# Reshaping a two-helix minibinder against a Halarchaeum protein

The starting design was an 83-residue minibinder with two helices lying against a hypothetical protein from Halarchaeum, or possibly one domain of it. Every structure and binding outcome here was computed, and none was measured in an experiment.

Target sequence: MTSIFKGEREAGGVTATVEAFESALAAFPGSEAERAAVARLAADLAVSGRYEADTGRELTPAEVVEHLDDAPDERVVSRWNWWVGSLDLAHGGYAEFVVRRWRE

Starting binder sequence: SRKELRELYKKLRKERREYLKEVFKFYEPVLEAKDIAEELGDDEAYEEAEELKKKIKEELGEPVAKAMKEFDKRIDFVKKLLQ

Predicted starting complex, target first:
Amino acid sequence: MTSIFKGEREAGGVTATVEAFESALAAFPGSEAERAAVARLAADLAVSGRYEADTGRELTPAEVVEHLDDAPDERVVSRWNWWVGSLDLAHGGYAEFVVRRWRE
Amino acid sequence: SRKELRELYKKLRKERREYLKEVFKFYEPVLEAKDIAEELGDDEAYEEAEELKKKIKEELGEPVAKAMKEFDKRIDFVKKLLQ
């Protein structure tokens, strides 16, 4: 967990991480609200430590962009849900990181 | 050559993408059905979707996890050679 929140552990590490994810997600089509929603969930997933425990890999903005770039969908939320859904199939426990409000 | 390594990198990423697309086409509709049933309060539909989700995970979860790990390993190896 320490590597994910190295810069702002208790005062604002989640905020800095969210901003880093959000900036990287500008690479994908979507609204600011879509990017913010995905960035928050990516930060939450990173804090959880689940991705590193399951895969041995750190959940960085670059890691997220690499996988979302492969997604068959165009918009950032759909790309994220595709990848997180794949992680849920493989490992379980990722359903809580899906963006649900955007299906409307 | 470096060109050949970049083409191999692209090929491996494409293969990972196609594998995940194939596997997820069976899982995604079940996840969507479960979410819709939950929003509508349809307990019977929810339970049916949940049972199917569990069955898919029981049969495909471990193979998918292993495949994802193998793809990541091979892709990381090529990335290191390109550095």
């Amino acid at each position: 967990m320490t590597s994910i929140f190295k810069g702002e552990r208790e005062a604002g590490g989640v905020t800095a991480t969210v901003e880093a994810f959000e900036s990287a997600l500008a690479a994908f089509p979507g609204s600011e609200a879509e990017r913010a929603a995905v960035a928050r969930l990516a930060a939450d997933l990173a804090v959880s430590g689940r991705y590193e425990a399951d895969t041995g890999r750190e959940l960085t903005p670059a890691e997220v962009v690499e996988h979302l770039d492969d997604a068959p969908d165009e918009r950032v939320v759909s790309r994220w849900n595709w990848w997180v859904g794949s992680l849920d199939l493989a490992h379980g426990g990722y359903a809580e990181f899906v963006v649900r409000r955007w299906r409307e | 050559s470096r060109k050949e390594l970049r083409e191999l990198y692209k090929k491996l990423r494409k293969e990972r993408r196609e594998y995940l697309k194939e596997v997820f086409k069976f899982y995604e509709p079940v996840l969507e059905a479960k979410d819709i049933a939950e929003e509508l309060g349809d307990d019977e539909a929810y339970e049916e979707a949940e049972e199917l989700k569990k069955k898919i995970k029981e049969e495909l979860g471990e193979p998918v996890a292993k495949a994802m790990k193998e793809f990541d390993k091979r892709i990381d190896f090529v990335k290191k050679l390109l550095q």

On the binder's first helix, R13 and R16 faced the target's acidic E66, D69 and D70. Further along, L20 and F24 rested on target W82, Y27 hydrogen-bonded to target D88, and E38 paired with target R100. The second helix set K57, V64 and A65 against the target's L89 and A90, and D72 and D76 against its R57. Each candidate changed the binder in the working design, the best one so far, and was compared with it.

Candidate 1. With R16→E, E38→H, K57→R and A65→V, predicted binding was sharply reduced. The new arginine hydrogen-bonded to the target backbone at D88, L89 and H91, but position 16 lost its salt bridges to target E66 and D70, and position 38 lost its bridge to target R100. Placing a negative charge beside an acidic patch was a plausible cost.

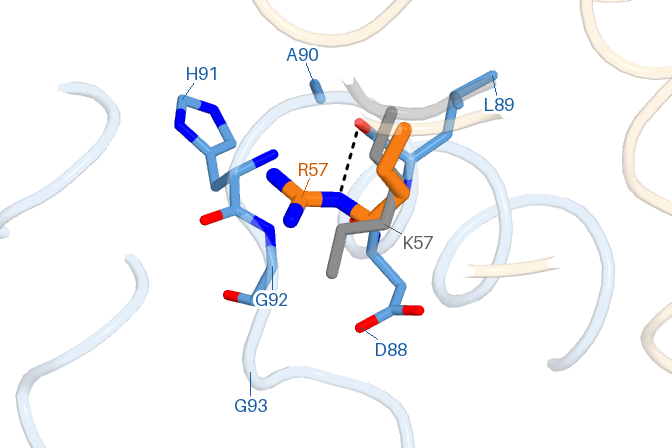
Binder K57→R near target D88 through G93, with the old side chain gray, the new one orange and target residues blue. In every panel, a dashed line is a polar contact in that particular model; the description keeps to bonds found in a majority of the models.

Candidate 2. The combination of F24→L, E38→R, V64→A and K79→I ranked far lower. It had no reliable docked position, so new contacts could not be read. Smaller side chains at 24 and 64 may have loosened packing on the target's W82 and L89, while an arginine at 38 could have repelled target R100.

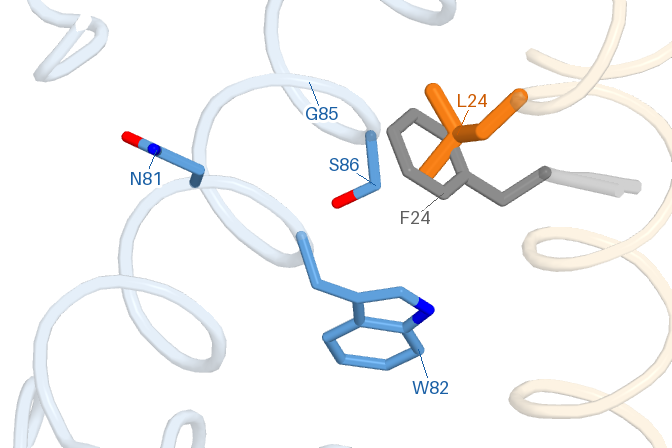
Binder F24→L beside target N81, W82, G85 and S86.

Candidate 3. Carrying Y9→F, R16→H, E38→M and I56→L, this variant was predicted to bind much more weakly. H16 only grazed target D70, and M38 found no stable partner. Binder E39 gained a salt bridge to target R101, but that apparently did not make up for the charge pairs lost at 16 and 38.

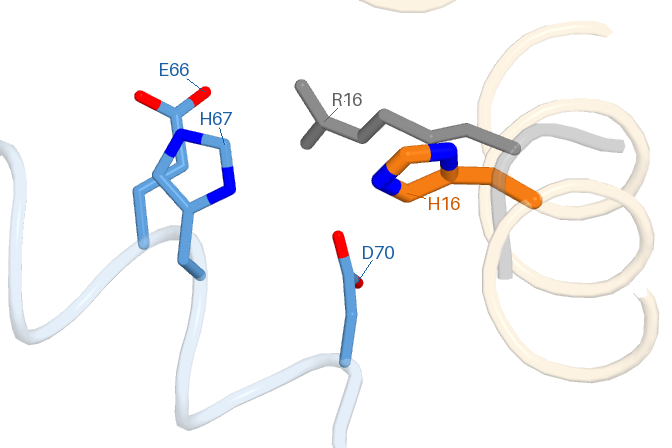
Binder R16→H near target E66, H67 and D70.

Candidate 4. L31→Q and K53→Q left predicted binding essentially unchanged. Position 31 stayed marginal, while Q53 gave up the salt bridge to target D88. Binder E38 also lost its bridge to target R100, and binder R17 traded a backbone hydrogen bond for a bridge to target D70. Neither lost bridge looked essential, and the starting design was retained.

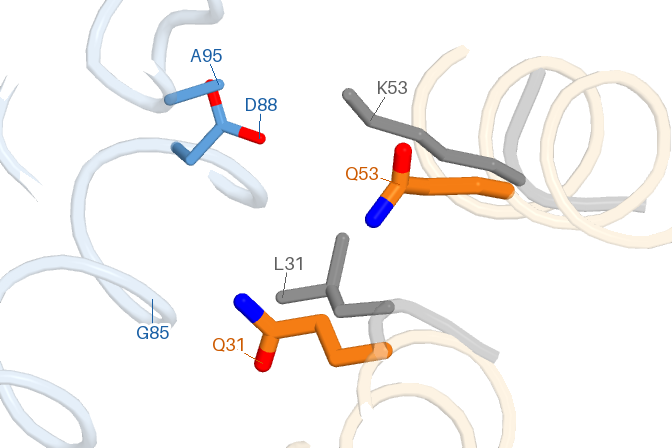
Binder K53→Q and L31→Q with target G85, D88 and A95.

Candidate 5. Together, Y27→F and M68→E were expected to reduce affinity substantially. Lacking the tyrosine hydroxyl, F27 still touched target L89 but no longer hydrogen-bonded to target D88. E68 brought a charge close to the target's nonpolar L87 and A90. Either effect could have contributed.

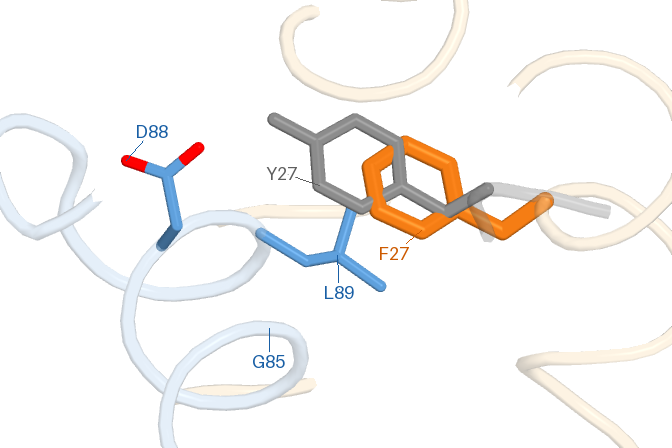
Binder Y27→F beside target G85, D88 and L89.

Candidate 6. F24→Y, V64→F, M68→F and D72→E ranked far below the working design. Y24 hydrogen-bonded to the backbone of target N81, and both new phenylalanines found packing partners. However, E72 had only slight contact with the target's R57, and binder R16 lost its bridge to target E66. The added bulk may have shifted the fit, though the contacts did not clearly explain so large a drop.

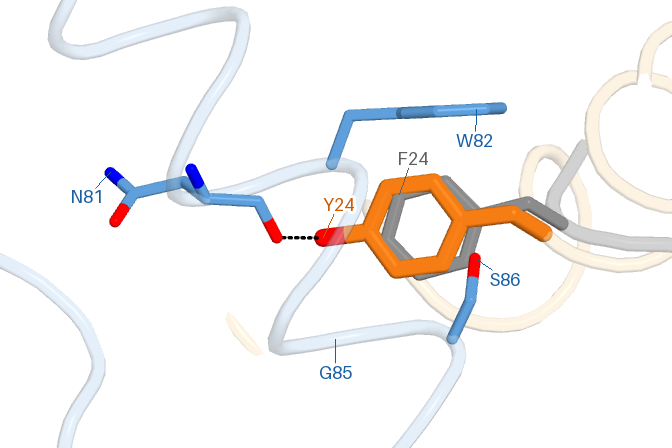
Binder F24→Y near target N81, W82, G85 and S86.

Candidate 7. After R16→Y, Y27→N, G61→M and D72→Y, predicted binding fell steeply. The model could not place the binder with confidence. The changes removed the charge facing target E66 and D70 and the ring lying on target D88 and L89, but their effects could not be separated.

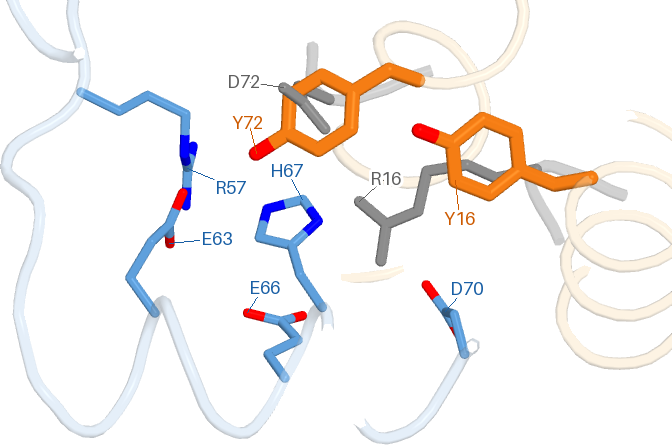
Binder R16→Y and D72→Y with target R57, E63, E66, H67 and D70.

Candidate 8. The pair K57→Y and D72→N improved predicted binding. Where the lysine had touched only target L89, the tyrosine also lay against H91 and G92 and hydrogen-bonded to the H91 backbone. N72 preserved the contact with the target's R57. The broader fit at binder position 57 was a likely explanation, although neither change was tested alone. Both entered the working design.

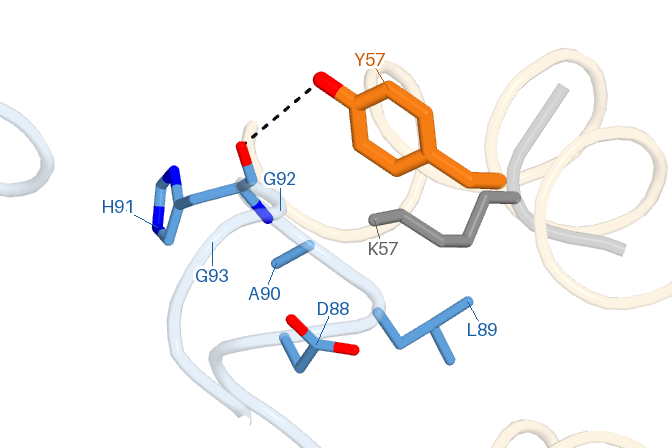
Binder K57→Y beside target D88 through G93.

Candidate 9. With Y27→H, D35→L, I56→V and Y57→R, the binder was predicted to bind more tightly. H27 kept the hydrogen bond to target D88 and added one to the L89 backbone. The binder's R57 hydrogen-bonded to the target backbone from D88 through H91. Those residues close a helix, where exposed carbonyls generally suit arginine's positive charge and hydrogen-bond donors. L35 exchanged a salt bridge with target R100 for packing on V98 and R100, while V56 remained peripheral. All four changes were carried forward, sharing the credit. Arginine at 57 had also appeared in candidate 1, so it did not guarantee a gain.

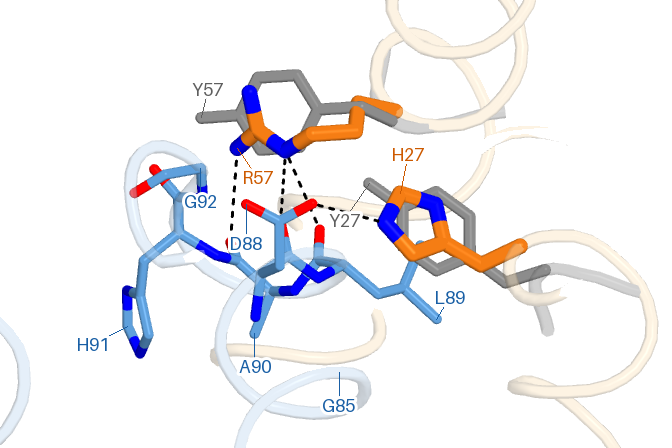
Binder Y57→R and Y27→H with target G85 and D88 through G92.

Candidate 10. R16→H, L31→F, M68→I and K79→E produced a design that ranked lower. F31 broadened its packing from target A95 to include G85, D88 and V98. Against that, H16 lost the bridge to target D70, and I68 drew away from target W83. E79 replaced a salt bridge to target E66 with neighboring negative charges, which probably added to the penalty.

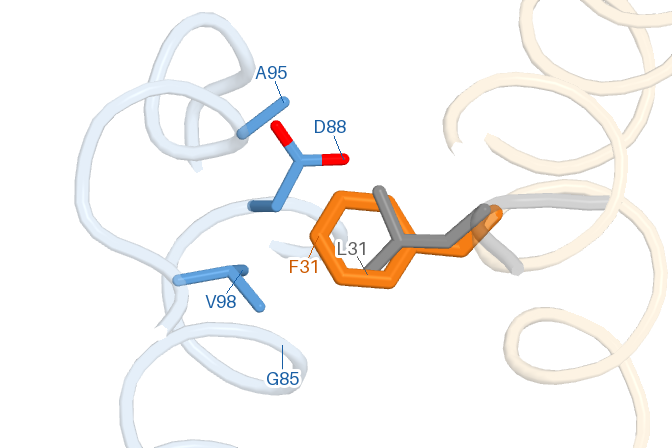
Binder L31→F among target G85, D88, A95 and V98.

Candidate 11. Introducing R17→W and N72→W greatly reduced predicted binding. W17 spread across the target's D70, A71, P72 and W82, and W72 moved from the target's R57 to E66 and H67. Meanwhile, binder R13 lost its bridge to target D69, and binder H27 lost its bond to the target L89 backbone. The large rings may have gained local contact by disturbing the fit elsewhere.

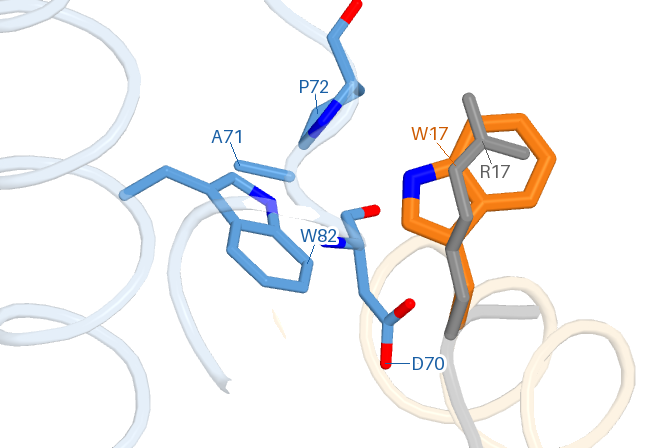
Binder R17→W near target D70, A71, P72 and W82.

Candidate 12. R16→E, L20→F, L35→V and E39→Q were expected to lower affinity by a wide margin. F20 and V35 kept their predecessors' partners, and Q39 settled against target R100 and W102. E16, however, turned attraction to target D70 into likely repulsion, and binder H27 again lost its backbone hydrogen bond.

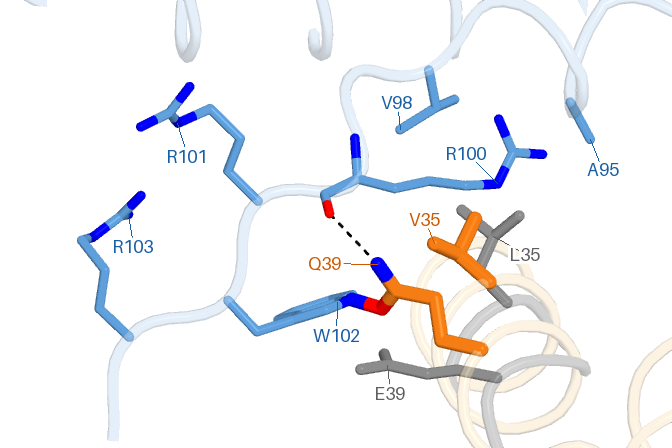
Binder L35→V and E39→Q with target A95, V98 and R100 through R103.

Candidate 13. With F24→Y and K34→A, the ranking stayed about level. Y24 held onto target W82 and G85 and added S86, while A34 shed only a glancing contact with target A95. Tyrosine therefore seemed acceptable at 24, suggesting that candidate 6 had suffered from its other changes. Neither change was kept.

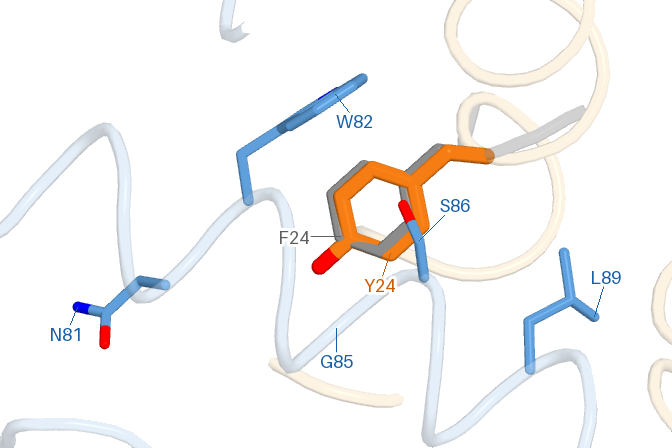
Binder F24→Y beside target N81, W82, G85, S86 and L89.

Candidate 14. The variant bearing R16→Y, L20→Y, H27→L and N72→E was predicted to bind far more weakly. No dependable complex emerged. Tyrosine could not reproduce the salt bridge from 16 to target D70, and leucine could not supply the side-chain hydrogen bonds from 27 to target D88 and L89, so both were plausible liabilities.

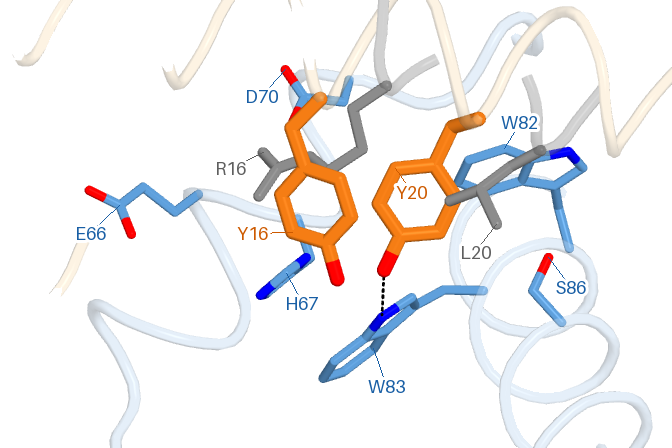
Binder L20→Y and R16→Y with target E66, H67, D70, W82, W83 and S86.

Candidate 15. E38→W, E39→H, R57→L and G61→V ranked much lower. The binding position was too uncertain to interpret. Leucine at 57 would have forfeited the arginine's bonds to the target backbone, and valine at 61 may have crowded the target's L89 and A90.

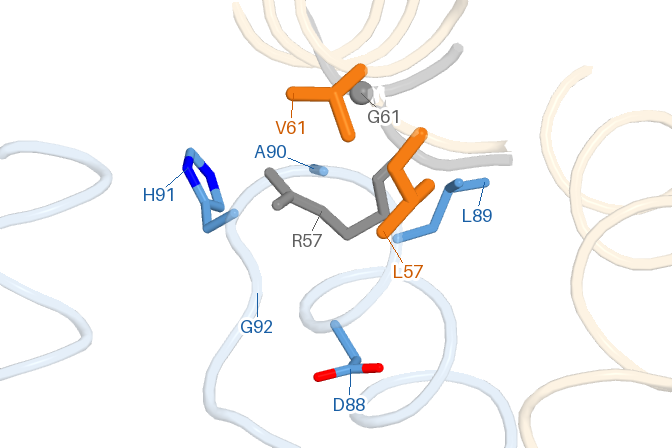
Binder R57→L and G61→V, laid onto the earlier design's pose, near target D88 through G92.

Candidate 16. Predicted binding barely moved with F24→Y and I36→E. Y24 rested on target W82 and G85 just as the phenylalanine had, and neither residue at 36 made lasting contact with the target. The working design stayed as it was.

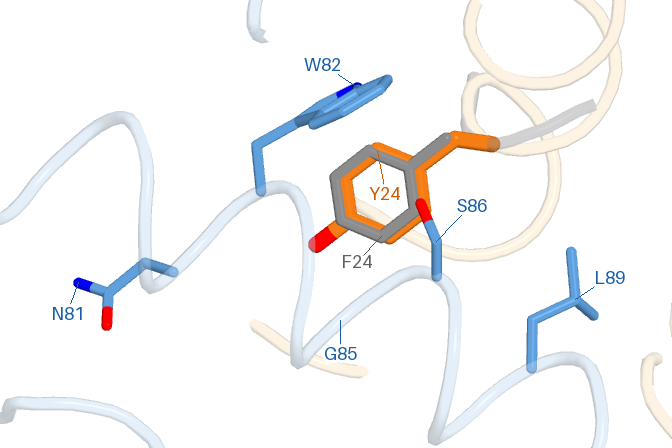
Binder F24→Y with target N81, W82, G85, S86 and L89.

The best design overall was candidate 9, which ranked far higher than the start and had a confidently predicted interface. Its net changes were Y27→H, D35→L, I56→V, K57→R and D72→N.

Final binder sequence: SRKELRELYKKLRKERREYLKEVFKFHEPVLEAKLIAEELGDDEAYEEAEELKKKVREELGEPVAKAMKEFNKRIDFVKKLLQ

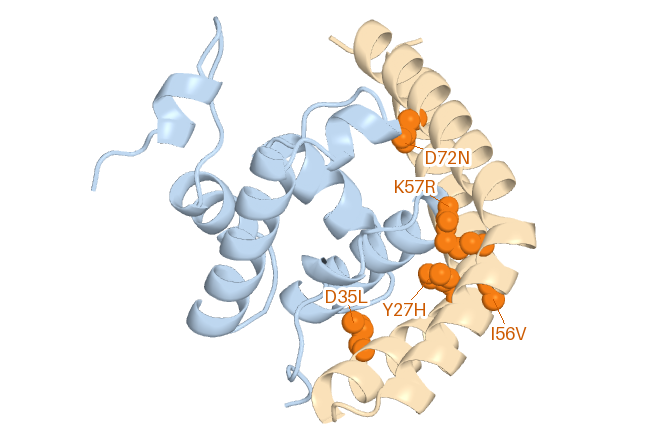
The final complex, with the target pale blue, the binder pale orange and side chains that differ from the start shown as orange spheres.

For this target, the predictions favored a binder that combined packing with hydrogen bonds around target D88 through G92. That meant a hydrogen-bonding ring, histidine or tyrosine, at binder position 27, and arginine or tyrosine at 57. They also favored positive residues facing the target's acidic patch, as binder R13, R16 and K79 did. Every candidate that replaced R16 ranked lower, although each carried other changes too.

The favored design filled the remaining surface with nonpolar side chains: L20 and F24 on target W82, V64 and A65 around target A90, M68 on target W83, and L35 on target V98. Tyrosine was tolerated at 24, and the salt bridge from 53 appeared dispensable. The predictions argued against acidic residues at 16 or 79, purely nonpolar ones at 27 or 57, and bulky rings at 17 or 72. Since changes always came in groups, these preferences remained inferences.